A protein surface that mixes charged side chains, small nonpolar groups and exposed backbone poses a difficult chemical problem, because a binder must fit its shape while replacing the water that each polar group gives up. The site considered here, formed by helices, loops and a short stretch of strand, belonged to an RrF2 family transcriptional regulator from Cedecea, and the binder was a nanobody (VHH). All structures and binding outcomes were computed, and none was measured.

The target had the sequence: MIISSRHDVALAFLIHLAGENKSVAKIAHNTGSSLSNMEHTATVLRHAGLITSIRGKTGGYALTRSLEQITVGDIFDAVGTETKRRGYGLFDEIHRRLKDVAVSDLLARRSCTK

The starting nanobody had the sequence: QVQLVESGGGLVQAGGSLRLSCGASGTFDSIIVMGWYRQASGKQRELVASIESDGSPYYADSVKGRFTISRDNAKNTVYLQMNSLKPEDTAVYYCKAVIRIGGEYHPYWGQGTQVTVSS

Computed backbone of the complex, before any changes:
């Protein structure tokens, strides 16, 4: 499996909902992504059960679970694309090892360089 | 304690049809979304179809026009009608539901049911 820009966009979407509910338009603005791309991402994440819509004038979304509870595996399940790799299983092993990593842990590791 | 039980898998010839069902049992407040994921041998699990409590469906591009998802809210059951099956549809199909319990949301997975499409 190859991680694509769709995985990064989904991750960014979830991160921008941490601590505050937001509209798709605000998330698109904050990430520099097109509104149509973020609306598609919201649909995928909503049907994966990672976000839920909020009633209101402009709408918006909230996380269903905190970033400590949402895993990299949840993102793969929601937006994953089959790879056409054969033979060695390297990317399958990477997926297996990352699937239980919480999004919050992923972000903390990126912030910490020694 | 919530359990999801899938049924309806099996072996079918290409071009054939199968109907999967998944019932939720146990104590819970509500189910916000139910759906089906599949995992082919050596591949990652992927969302196939899901349906929100209001009946709004979602389909992966690879199954649009061939698969139909529906739910019976009174029975807490989701159905996947799979038509025009292809060998590429061969996989273990898992039911998933996101269920509200005590004001919190929890994902639940079924044990999986094998679907095999022979050419």
């Amino acid at each position: 499996m190859i991680i694509s820009s769709r995985h990064d966009v989904a991750l960014a979407f979830l991160i921008h909902l941490a601590g505050e509910n937001k509209s798709v338009a605000k998330i698109a603005h904050n990430t520099g992504s097109s509104l149509s791309n973020m609306e598609h991402t919201a649909t995928v994440l909503r049907h994966a059960g990672l976000i839920t819509s909020i009633r209101g004038k402009t709408g918006g979304y909230a996380l269903t679970r905190s970033l400590e509870q949402i895993t990299v595996g949840d993102i793969f399940d929601a937006v994953g694309t089959e790879t056409k790799r054969r033979g060695y299983g390297l990317f399958d092993e990477i997926h297996r090892r990352l699937k239980d990593v919480a999004v919050s842990d992923l972000l903390a590791r990126r912030s910490c360089t020694k | 304690q919530v359990q999801l039980v899938e049924s309806g898998g099996g072996l079918v010839q290409a071009g054939g049809s199968l109907r999967l069902s998944c019932g939720a049992s146990g104590t819970f407040d509500s189910i916000i979304v139910m759906g089906w994921y599949r995992q082919a041998s050596g591949k990652q699990r992927e969302l196939v179809a899901s349906i929100e409590s209001d009946g709004s469906p979602y389909y992966a591009d690879s199954v649009k026009g061939r698969f139909t998802i529906s739910r019976d809210n009174a029975k807490n059951t989701v159905y996947l009608q799979m038509n025009s099956l292809k060998p590429e549809d061969t996989a273990v199909y898992y039911c998933k539901a996101v269920i509200r319990i005590g004001g919190e949301y929890h994902p639940y997975w079924g044990q999986g049911t094998q679907v095999t499409v022979s050419s």

Residues were numbered sequentially along each chain, without an antibody numbering scheme. In the starting model, the binder's Val33, Ser50, Glu52 and Tyr58 surrounded target His47, while framework residues engaged target Asp77 and CDR3 lay against target Ala48, Gly49, Thr64 and Arg65. This design served as the first running best.

When I51G+V98E was introduced into the running best, predicted binding was greatly weakened. The binder's Ile51, in CDR2, had only grazed target His47, and Val98, in CDR3, had rested on target Gly49; the variant could not be placed reliably. Glycine may have loosened CDR2, or glutamate may have brought an unpaired charge against the target, but the two effects could not be separated.

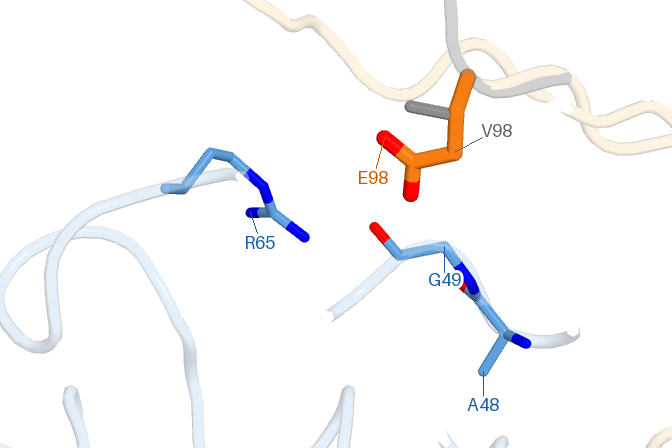
V98E is laid onto the earlier design's pose near target Ala48, Gly49 and Arg65, with the old side chain gray, the new one orange and target residues blue. Only one of the repeated predictions is pictured each time, with dashes for its possible hydrogen bonds; the text follows the consensus of the predictions, so the two can differ.

The P57T variant was predicted to bind less strongly. Pro57, in the binder's CDR2, had made only marginal contact with target His47, and with threonine no dependable binding geometry emerged. So slight a contact did not explain the loss.

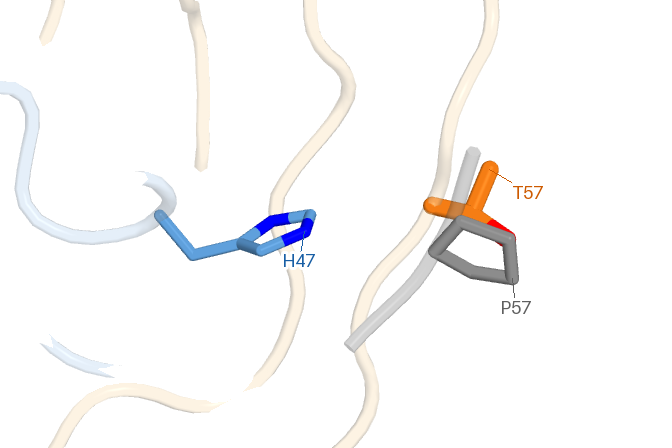
P57T is shown with target His47.

The computed effect of V33Q on binding was strongly unfavorable. Val33, in the binder's CDR1, had packed against target His47, whereas the glutamine design had no well-defined placement. A compact nonpolar group probably suited the space beside the imidazole ring better than a longer, polar amide.

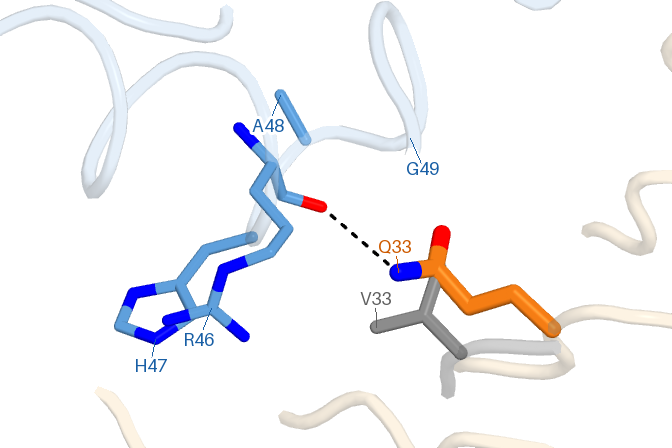
V33Q is shown with target Arg46, His47, Ala48 and Gly49.

The modelled interaction between the target and the S56Y variant suffered severely. The binder's Ser56, in CDR2, had scarcely reached target His47, and tyrosine left the arrangement of the complex uncertain. The contacts offered no explanation, although a bulky ring might have disturbed the CDR2 turn.

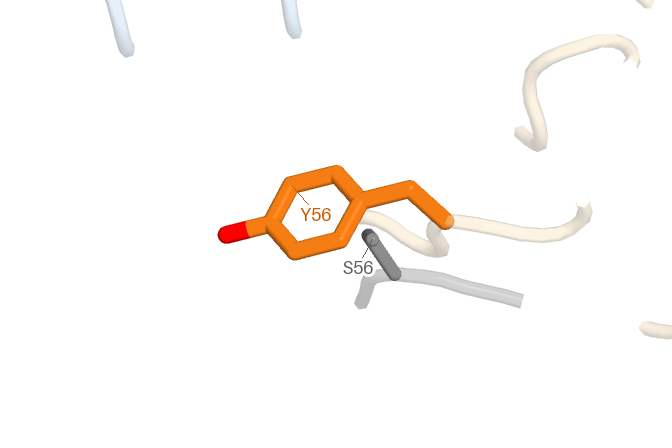
S56Y is shown with no target residue close enough to be drawn.

When I32L was introduced, predicted binding improved. In the binder's CDR1, Ile32 had merely brushed target Thr64, whereas Leu32 packed against Thr52 on the target's strand. Moving the branch point one carbon outward apparently let an equally hydrophobic side chain fit this surface better. The design became the running best.

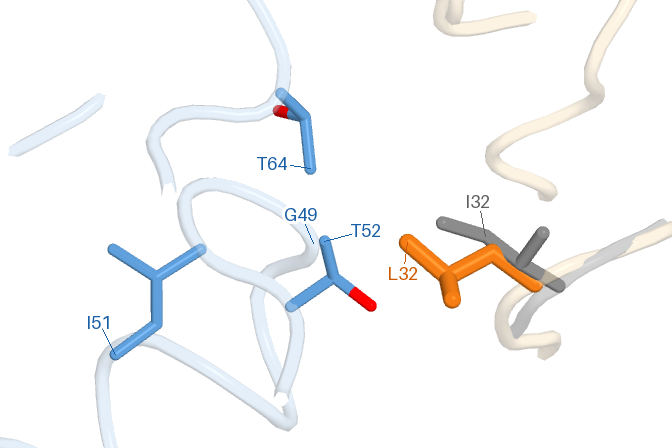
I32L is shown with target Gly49, Ile51, Thr52 and Thr64.

The L32K variant was expected to bind far less strongly. Lysine kept leucine's contact with target Thr52 and added one with Thr64, but the binder's Glu52 no longer packed against target His47. The cost of partly burying a charge, or a shift at the histidine, may have outweighed the added contact, and Leu32 was retained.

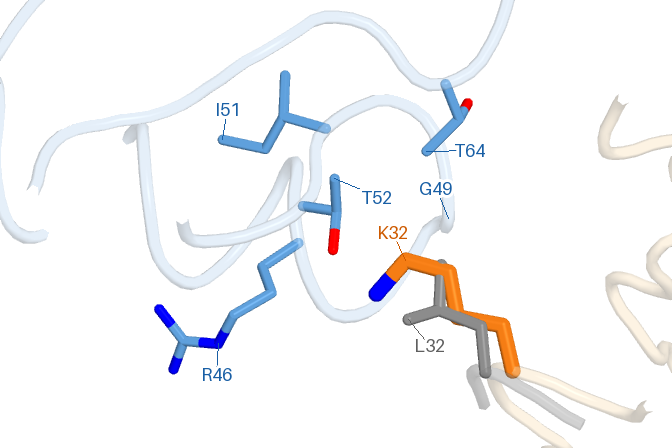
L32K is shown with target Arg46, Gly49, Ile51, Thr52 and Thr64.

For Y58H+Y105E, the predicted effect on binding was highly unfavorable. The binder's Tyr58, in CDR2, had lain against target His47, and Tyr105, in CDR3, against target Thr64; without them the model gave no convincing complex. Lost aromatic packing was a plausible cause, though neither mutation could be blamed individually.

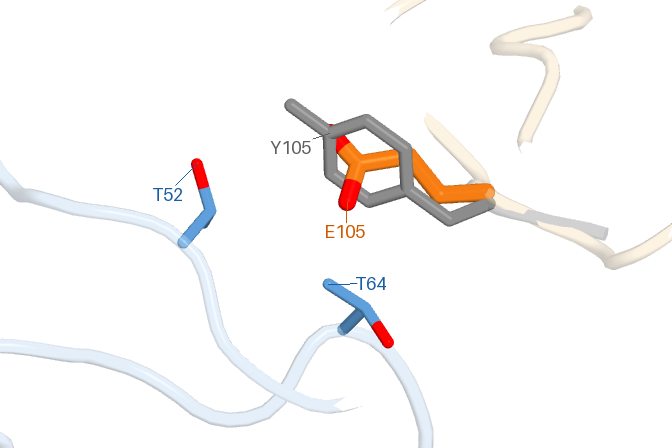
Y105E is laid onto the earlier design's pose near target Thr52 and Thr64.

The computed interaction with the Y105I variant suffered greatly. The binder's tyrosine had covered target Thr64, and the isoleucine design could not be positioned with confidence. Hydrophobicity alone thus seemed insufficient here, perhaps because a short, branched side chain lacked the reach and flat face of a ring.

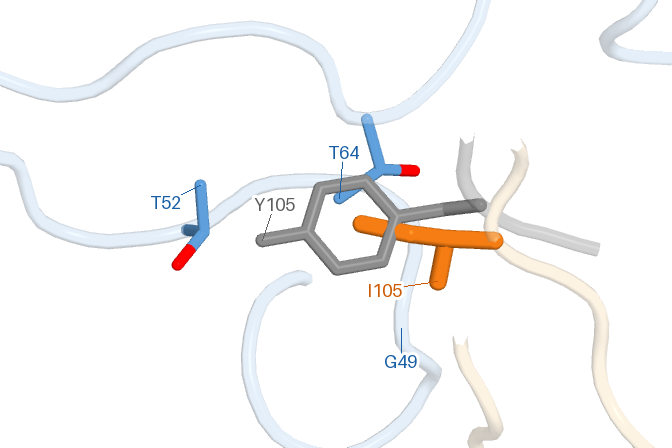
Y105I is shown with target Gly49, Thr52 and Thr64.

When P57T was introduced into the running best, which now carried Leu32, predicted binding was essentially unchanged. Threonine, like proline, only skimmed target His47, and it was not adopted. Its earlier penalty may have depended on the surrounding sequence, but the contacts at this position did not account for the difference.

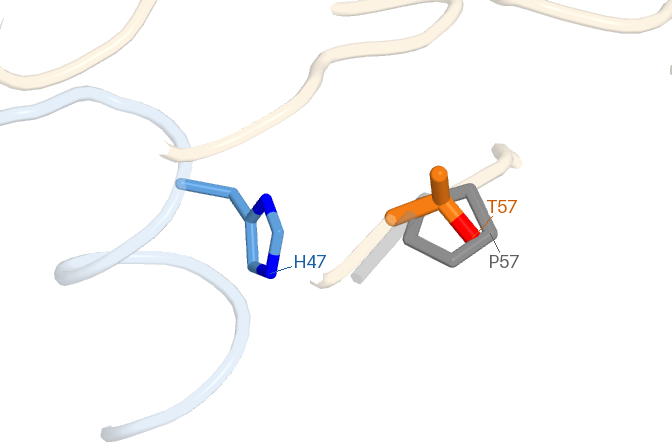
P57T is shown beside target His47.

The K96Q variant was predicted to bind much less strongly. Lys96, in the binder's CDR3, had formed a hydrogen bond to the backbone of target Ala48, and glutamine yielded no reliable bound arrangement. Carbonyls at the end of a helix are good partners for an ammonium group, which the shorter, neutral amide probably could not replace.

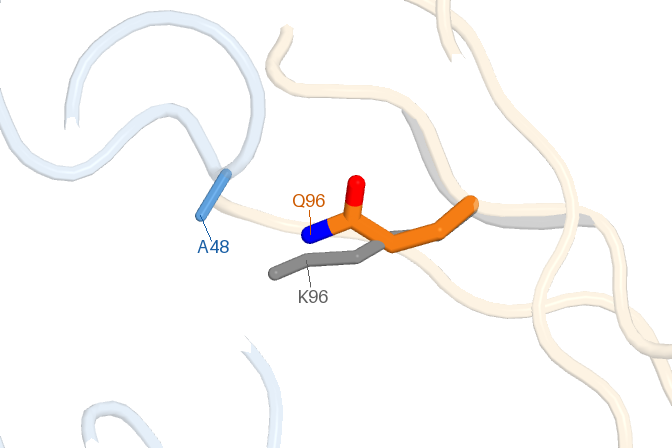
K96Q is laid onto the earlier design's pose near target Ala48.

The modelled effect of D54S on binding was favorable. Neither aspartate nor serine at this CDR2 position of the binder held a persistent contact with the target, so any benefit was presumably indirect, arising from loop conformation or the removal of a negative charge. Ser54 joined Leu32 in the running best.

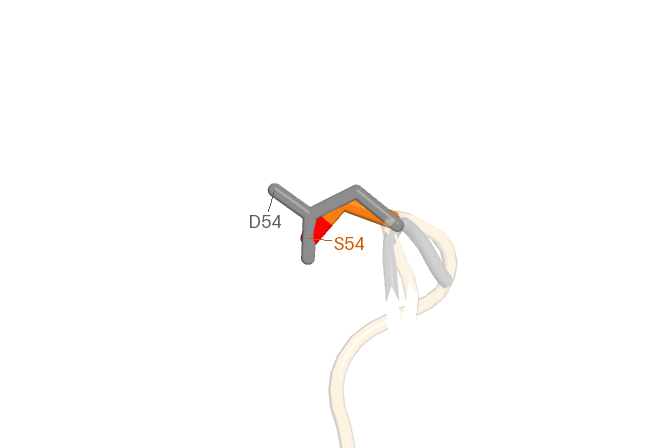
D54S is shown with no target residue near enough to be drawn.

The predicted interaction between the target and the L32S+S50Q variant deteriorated sharply. The binder's Leu32 had packed against target Thr52, and Ser50, in CDR2, had hydrogen-bonded to both the backbone and the side chain of target His47. The variant found no settled placement, which could have reflected lost packing at position 32, crowding at position 50, or both.

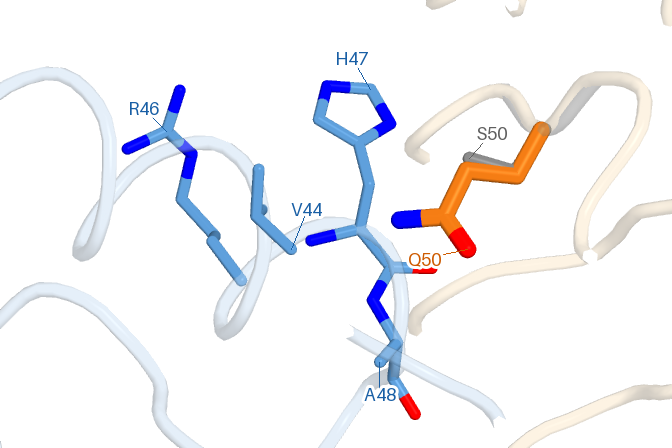
S50Q is laid onto the earlier design's pose near target Val44, Arg46, His47 and Ala48.

When S50H was introduced alone, computed binding was greatly weakened. Where the binder's serine had made its hydrogen bonds to target His47, histidine supported no trustworthy model of the complex. Since histidine can also form hydrogen bonds, its bulk was the likelier difficulty.

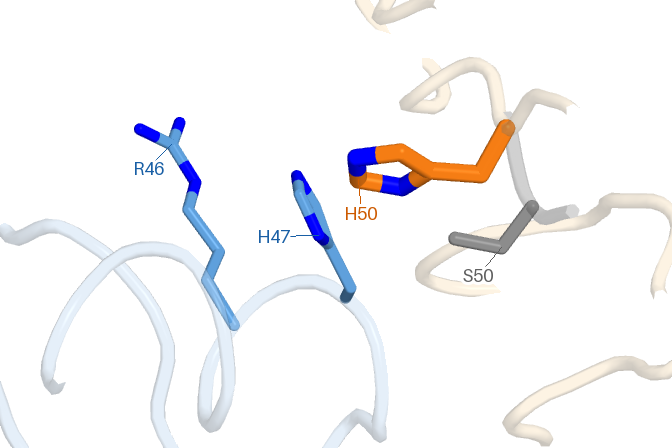
S50H is shown with target Arg46 and His47.

The Y58S variant was expected to bind about as strongly as the running best. The binder's Tyr58 had spanned target Thr43, Val44 and His47, whereas serine touched only His47. The ring's wider coverage of the helix therefore appeared dispensable, hinting that Y105E had mattered more in the earlier pair, although histidine at position 58 was never examined alone. Tyr58 was kept.

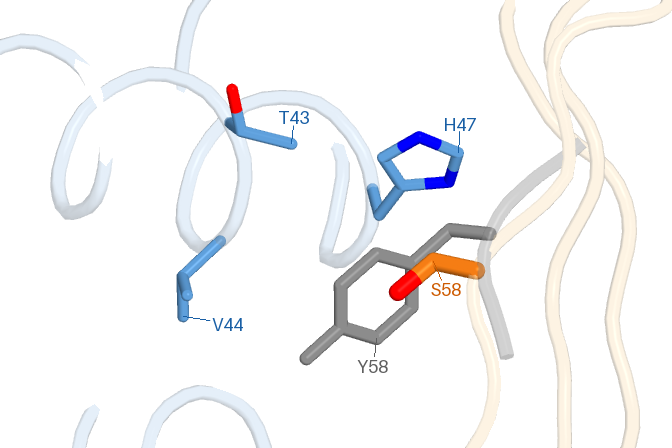
Y58S is shown with target Thr43, Val44 and His47.

The predicted effect of S50P on binding was roughly neutral. Proline packed against target His47 in place of serine's hydrogen bonds, while the binder's Val33 lost contact with that histidine and its Tyr58 with target Val44. Together with S50H, this suggested that position 50 needed compactness more than a hydroxyl group. The running best retained serine.

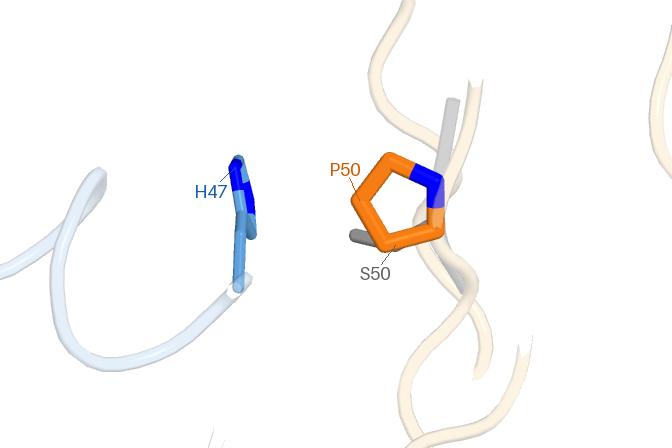
S50P is shown with target His47.

The modelled interaction between the target and the G102R+Y105W variant benefited. In the binder's CDR3, neither Gly102 nor Arg102 made a lasting target contact, while Trp105 lay against target Thr64 as tyrosine had. The broader indole may have covered the threonine more fully, but arginine could have acted through charge or loop shape, so the gain could be assigned only to the pair. Both mutations were carried forward.

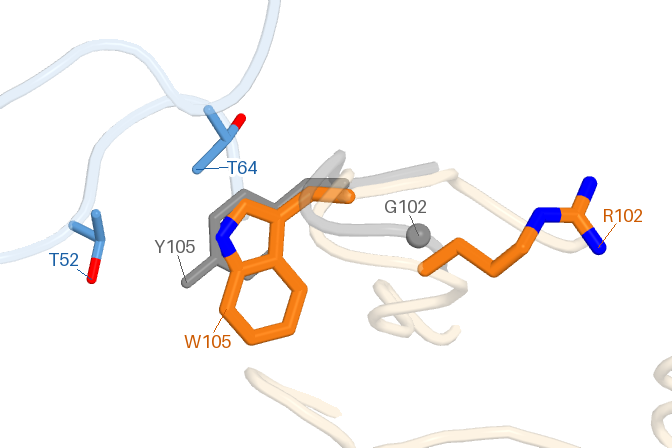
G102R+Y105W is shown with target Thr52 and Thr64.

The best design overall was thus I32L+D54S+G102R+Y105W, which had a confidently modelled interface and was predicted to bind far better than the starting nanobody.

Its sequence was: QVQLVESGGGLVQAGGSLRLSCGASGTFDSILVMGWYRQASGKQRELVASIESSGSPYYADSVKGRFTISRDNAKNTVYLQMNSLKPEDTAVYYCKAVIRIRGEWHPYWGQGTQVTVSS

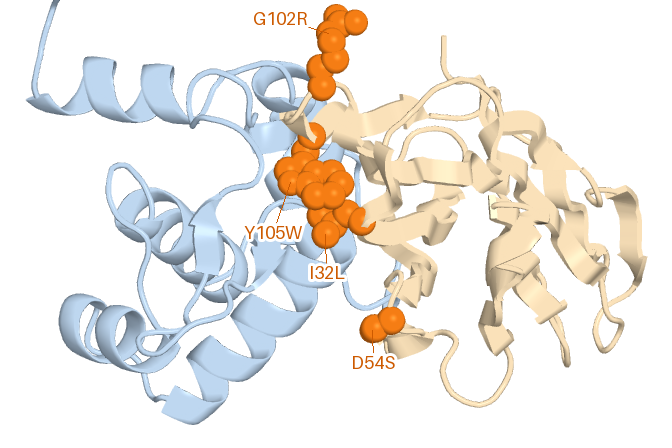
The whole final complex is shown with the target pale blue, the binder pale orange and the side chains that differ from the start as orange spheres.

Taken together, the predictions favored a binder that enclosed target His47 with compact side chains: a nonpolar valine at position 33 and a small residue, serine or proline, at position 50. Beside them, the binder's Glu52 hydrogen-bonded to that histidine and formed a salt bridge with target Arg46. The framework held target Asp77 through Tyr37 packing, an Arg45 salt bridge and a Leu47 backbone hydrogen bond, while its Gln44 bonded to target His95 and the backbone of Phe76. Glu52 and these framework residues were never varied, so their importance rested on the modelled contacts alone, as did a possible repulsion between binder Asp61 and target Glu82.

Along the target's neighboring strand and loops, the predictions favored leucine at binder position 32 against target Thr52, lysine at 96 for the backbone of target Ala48, and a large aromatic residue at 105 over target Thr64. They also preferred serine to aspartate at binder position 54 and tolerated serine in place of the ring at 58. They disfavored lysine at 32, glutamine at 33 or 96, bulky rings at 50 or 56, and isoleucine at 105, which suggested that this surface rewarded side chains of suitable size and polarity more than it rewarded additional contacts.